# Minibinder designs against an archaeal Mut7-C RNAse domain-containing protein

The binder covered a surface of helices and loops on an archaeal Mut7-C RNAse domain-containing protein, where aromatic, aliphatic and proline side chains lay among arginines and other polar groups. All structures and all gains or losses in affinity were computed, and none was checked by experiment.

Target sequence: MRFLVDGMLGGLARWLRILGQDVRYDASTKDNELLRIAHEENMVLLTRDDELYRRAIARKIPTALVLGETEEERVAQIASTFGVDLDVNMAETRCPECGSGLKETPKSDVADAVPQASLRLYDRFWKCTKQNCGKVYWVGSHWNRIRQTLEEAKKLAS

Starting binder: MKERLKKAFKRLKKRNKKLGGDAKKLFEDFMAVMNENGDDPFWPPSKERIKIMDEIIEEDEKAQ

Folding the sequences together gives this model.
Amino acid sequence: MRFLVDGMLGGLARWLRILGQDVRYDASTKDNELLRIAHEENMVLLTRDDELYRRAIARKIPTALVLGETEEERVAQIASTFGVDLDVNMAETRCPECGSGLKETPKSDVADAVPQASLRLYDRFWKCTKQNCGKVYWVGSHWNRIRQTLEEAKKLAS
Amino acid sequence: MKERLKKAFKRLKKRNKKLGGDAKKLFEDFMAVMNENGDDPFWPPSKERIKIMDEIIEEDEKAQ
């Protein structure tokens, strides 16, 4: 499933990328351009703007009006509506910042992008494959908040 | 920024010892404080924050 996300939904875009989805997001893209991109590239348009939503419906663009006020509510709605798995698989996870694939990368190759304490505590690291991004990720305490949010989303989706 | 983060580290270390926590838990808790995208759990700390974190931990280890 390929998603095009309204500029006001950057958090949701990051969540869907973590969940392995192909997500296009640019906060500066105007409504007419969003409609054009969604139509031409066969993307599902996600928005909180009722007017944009109605325009997408009129043009027969697959779309959802995102209703929740919290990240877990929004993620739950999209997962329920489009069948997105709410479990994280690091083999499928995409970079939350740019949406490109991640590649598991040896510790020695990422040491300059990771705190010394994390190098001592963790063995597995993933690097964004986009040349001018190159962000490095690992499963540490910050992932506890990810797991908590996804557990709440599962409750809301059930 | 370093001084606020050093105070935070000292508080975390004291709490960690009181609760019987290990070094992994302490550093994970400090990592959560160091994350400049505290409302965005996916973002790793900047290289600047990583350097500050390493300095604070190194200074603490030398003081032991």

At the start, binder helices 2 and 3 met the target stretch from V114 to Y122, with helix 2 also reaching target W138 and S141. The loop between them placed binder F42 against target R14, W15, I18, P96 and I146. Below, target residues are labelled as such, and all others belong to the binder.

1. E28→I/M53→K decreased predicted affinity relative to the starting binder, which remained the running best. E28 had hydrogen-bonded to target Y122 and S141, and M53 had rested on target P115. The design could not be placed reliably, so its new contacts were unknown. Removing a hydrogen-bonding side chain or bringing a charge to the proline ring could each have been costly.

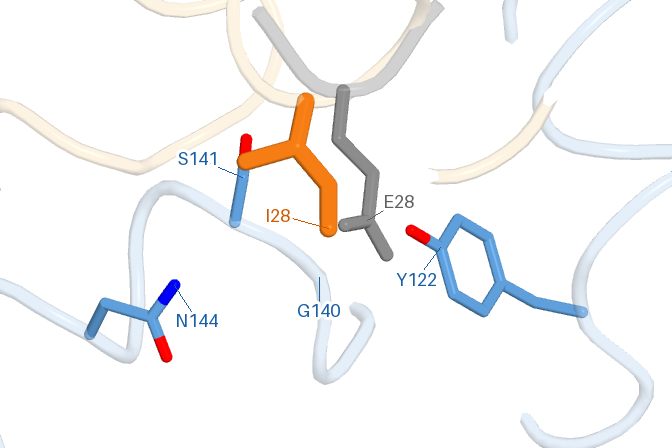
E28→I, laid onto the earlier pose near target Y122, G140, S141 and N144, with the old side chain gray, the new one orange and target residues blue. These views use one predicted model apiece and draw its polar contacts as dashes; only those that persist from model to model count as bonds in the text.

2. E28→D/P44→V gave a large increase in predicted affinity and became the running best. The shorter D28 kept the bonds to target Y122 and S141, added one to the backbone of that serine, and touched target G140. V44 stayed on target Y137 but exchanged target W138 for target K135, which W43 released, while P45 gained target P115. A closer polar fit and a resettled loop were both plausible causes.

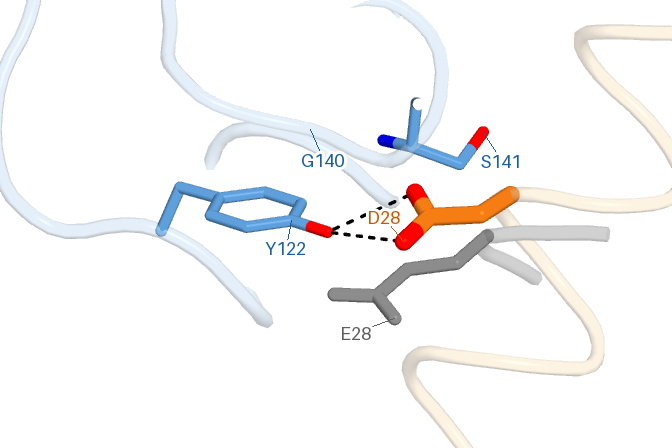
E28→D beside target Y122, G140 and S141.

3. With P45→A/I57→V, predicted affinity decreased sharply, and neither edit was kept. P45 had lain against target P115, and I57 had grazed target A117 and R120. Neither smaller replacement held a lasting contact. The binder also shifted, taking F27 off target P115 and S118, which suggested that trimming these side chains disturbed packing beyond their own sites.

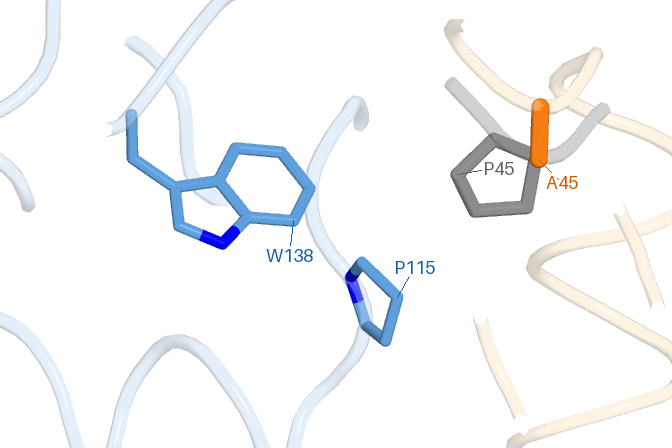
P45→A with target P115 and W138.

4. A23→S/D40→Q decreased predicted affinity and was set aside. S23, like the alanine, only brushed target L121. D40 had formed a salt bridge with target R14, whereas neutral Q40 hardly reached it, and P45 lost target P115. The missing charge pair was a likely contributor, although the serine's share could not be separated.

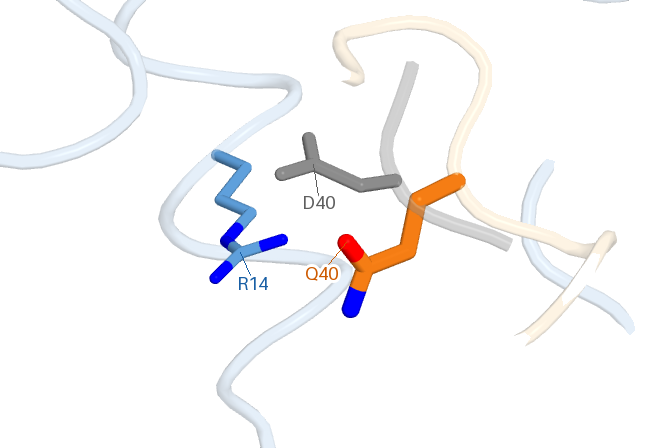
D40→Q next to target R14.

5. A23→I/V44→E brought a large decrease in predicted affinity, leaving design 2 as the running best. A23 had lightly touched target L121, and V44 had packed against target K135 and Y137. No dependable binding arrangement emerged. Glutamate may have suited the tyrosine ring poorly despite the nearby lysine, and β-branched isoleucine may have fitted badly in helix 2.

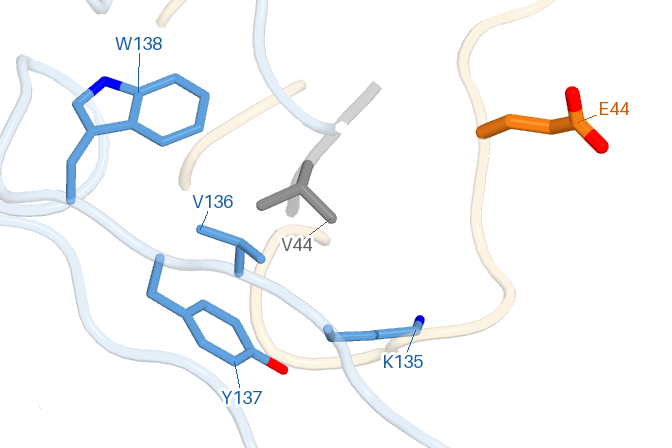
V44→E, overlaid on the earlier pose, with target K135, V136, Y137 and W138.

6. After K24→W/D54→Q, predicted affinity decreased greatly, and both edits were dropped. K24 had lain along target L121 and Y122, while D54 had hydrogen-bonded to the backbone of target Q116. The new design's position was uncertain. A rigid indole may not have fitted where a flexible lysine did, and the longer glutamine may have missed the backbone bond.

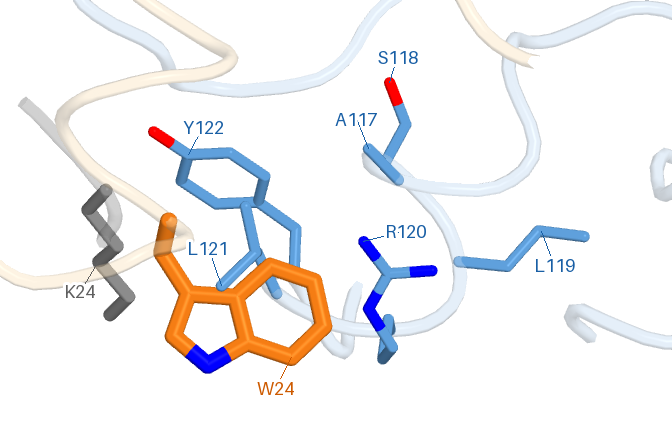
K24→W, laid onto the earlier pose, along target A117 to Y122.

7. P41→A/F42→I decreased predicted affinity and was not carried forward. P41 had touched target I146, and F42 had sat among target I18, P96 and I146. Neither replacement stayed in contact. The D40 salt bridge to target R14 and the P45 contact with target P115 also disappeared, consistent with the proline and phenylalanine anchoring the wider loop.

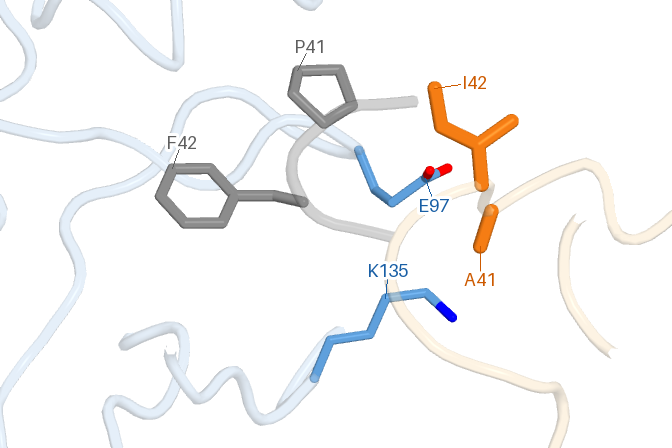
P41→A/F42→I, with the old binder laid onto the new pose, near target E97 and K135.

8. A23→F/A32→E increased predicted affinity, making this design the running best. Where alanine had only skimmed target L121, F23 packed against target A117, R120 and L121. E32 made a marginal contact with target H142, where A32 had made no steady one. The broader surface covered by the ring seemed the likelier explanation, but no design tested it alone.

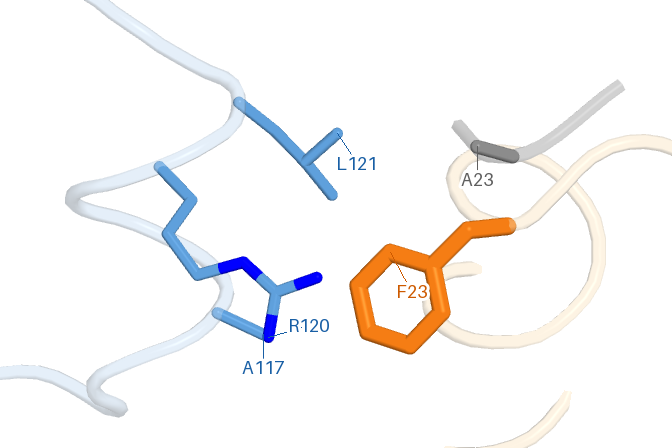
A23→F beside target A117, R120 and L121.

9. For I50→S/D54→L, the decrease in predicted affinity was large, and design 8 was retained. I50 had covered target V114 and P115, and D54 had bonded to the backbone of target Q116. No trustworthy complex was obtained. Serine offers little nonpolar surface and a leucine side chain cannot hydrogen-bond, so both sites probably received unsuitable chemistry.

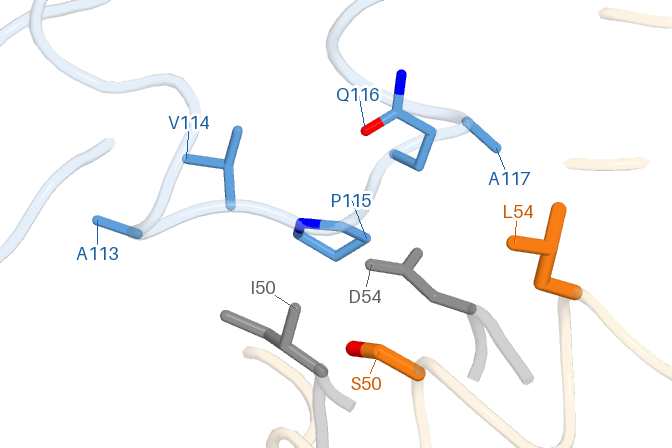
I50→S/D54→L along target A113 to A117.

10. E32→A/I50→M led to a decrease in predicted affinity and was discarded. A32 gave up the faint contact with target H142. M50 still covered target V114 and P115 and also reached target A113, but M53 lost target P115. D39 gained a backbone hydrogen bond to target R145. The flexible methionine may have unsettled neighbouring packing, or the glutamate may have mattered more than its light contact implied.

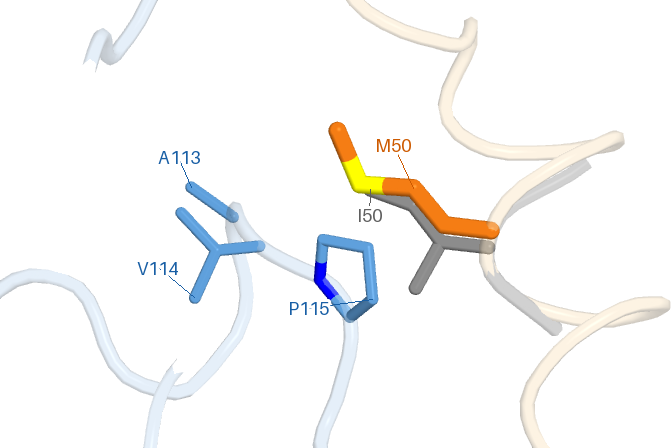
I50→M with target A113, V114 and P115.

11. With L5→F/N37→D, predicted affinity increased, and both edits joined the running best. Position 5 lay in helix 1 and position 37 in the loop after helix 2. Neither held a steady target contact before or after, so the contacts did not explain the gain. An effect on the binder's own fold or charge was possible.

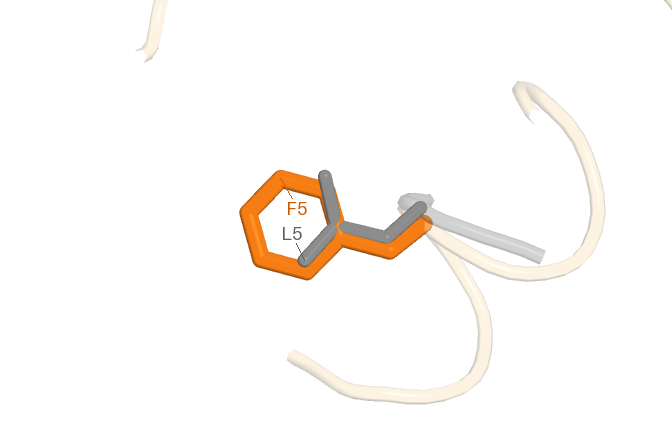
L5→F, with no target residue close enough to be drawn.

12. G38→D/I50→L decreased predicted affinity substantially, so design 11 stood. In that design, G38 had made a backbone hydrogen bond to target R145, which D38 lacked. L50 touched target A113, V114 and P115, as I50 had there. The loop may have needed glycine's backbone freedom, though leucine's different shape could also have fitted less well.

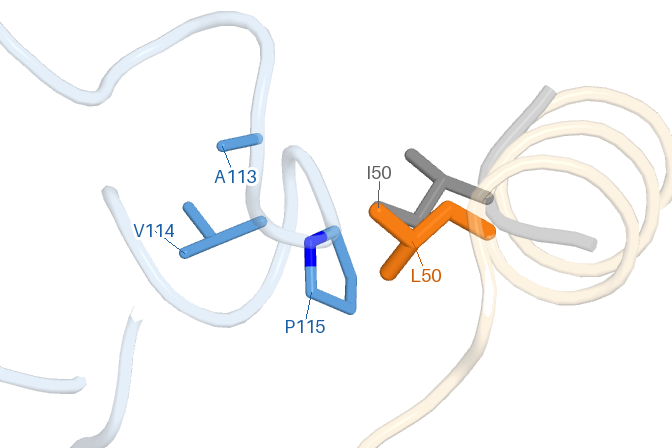
I50→L beside target A113, V114 and P115.

13. F23→Y/F42→L produced a steep decrease in predicted affinity and was not kept. Y23 remained on target A117 and L121 but replaced packing against target R120 with a hydrogen bond. L42 retained target I18, P96 and I146 and gained target Y137, yet lost target R14 and W15. D40 came to rest on target R14, while G38 lost target R145 and P45 lost target P115. Leucine may have filled the ring's site incompletely, and the new hydrogen bond did not rescue the pair.

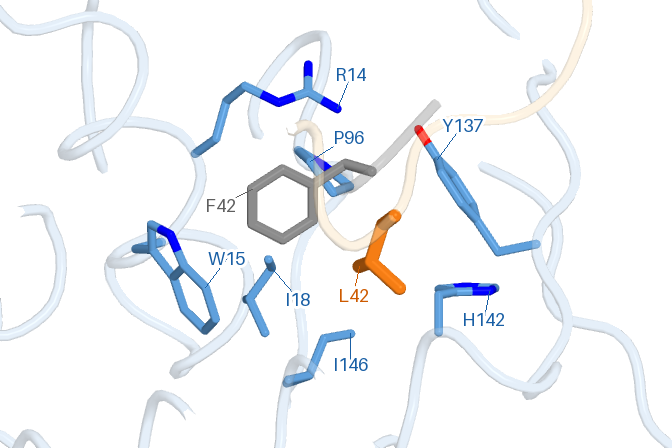
F42→L among target R14, W15, I18, P96, Y137, H142 and I146.

14. Following K24→A/M31→L, predicted affinity decreased strongly, and the running best was unchanged. K24 had contacted target L121 and Y122, and M31 had leaned on target W138. The design found no reliable placement. Alanine probably lacked the reach of lysine's long hydrocarbon stem, and branched leucine may have followed the tryptophan ring less closely than methionine.

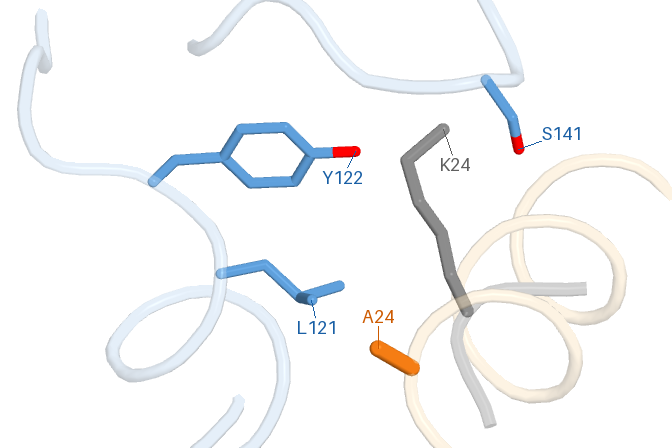
K24→A near target L121, Y122 and S141.

15. F23→S/E61→D greatly decreased predicted affinity and was dropped. F23 had covered target A117, R120 and L121, and E61 had formed a salt bridge with the same arginine. Neither shorter side chain maintained a contact, and F27 lost target P115. Aspartate preserved the charge but apparently lacked the length to use it.

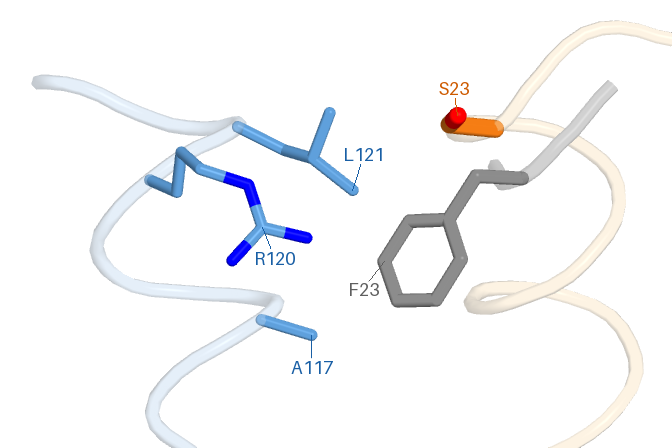
F23→S with target A117, R120 and L121.

16. F42→R/I57→E caused a large decrease in predicted affinity and was set aside. F42 had nestled among target R14, W15, I18, P96 and I146, while I57 had just reached target A117 and R120. The new complex was too uncertain to assign contacts. Arginine would have brought positive charge into a mostly nonpolar site beside target R14, a plausible penalty, although E57 may also have contributed.

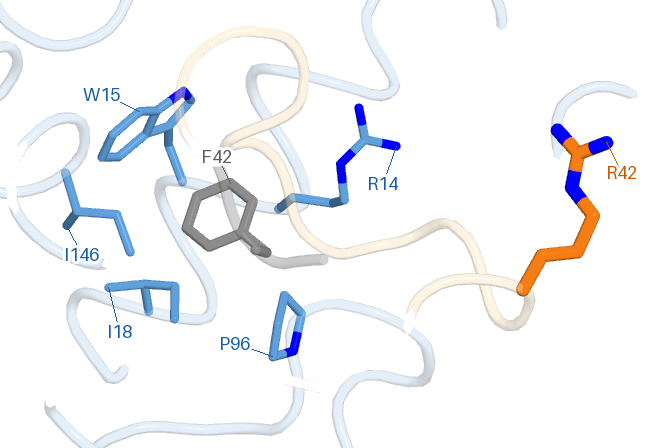
F42→R, overlaid on the earlier pose, among target R14, W15, I18, P96 and I146.

The best overall was design 11, which carried L5→F/A23→F/E28→D/A32→E/N37→D/P44→V. Its predicted affinity was far above that of the starting binder, and its interface was modelled with confidence.

Final binder: MKERFKKAFKRLKKRNKKLGGDFKKLFDDFMEVMNEDGDDPFWVPSKERIKIMDEIIEEDEKAQ

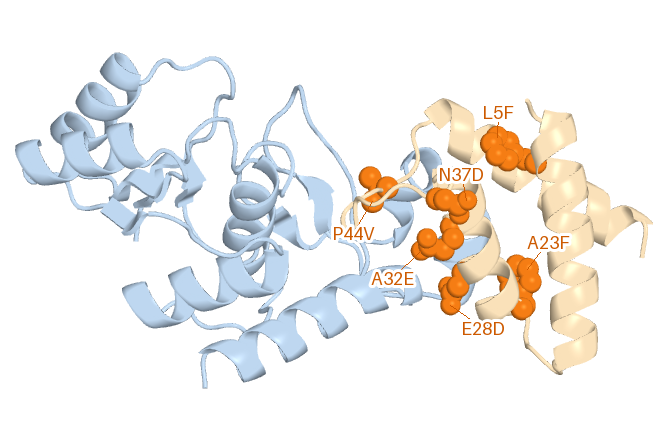
The whole final complex, with the target pale blue, the binder pale orange and side chains that differ from the start as orange spheres.

Because edits came in pairs, the preferences at single positions remained inferences. On helix 2, the predictions favored aromatic rings at F23 and F27 over target A117 and L121, long flexible side chains at K24 and M31 against target Y122 and W138 respectively, and a short acid at D28 bonding to target S141. In the final model, E32 also paired with target R145.

In the loop, they favored G38 for its backbone bond, P41 and F42 in the nonpolar site around target W15 and I146, V44 on target Y137, and P45 on target P115 and W138. The role of D40 was less clear, since it ended near the like charge of target E97. On helix 3, they favored nonpolar I50 and M53 over target P115, D54 at the backbone of target Q116, and an acid as long as E61 for target R120. The edits to avoid were those that shrank the packing side chains, put charged or polar groups on nonpolar patches, or removed the acids' polar contacts, and even conservative swaps at 31, 42 and 50 accompanied lower predicted affinity.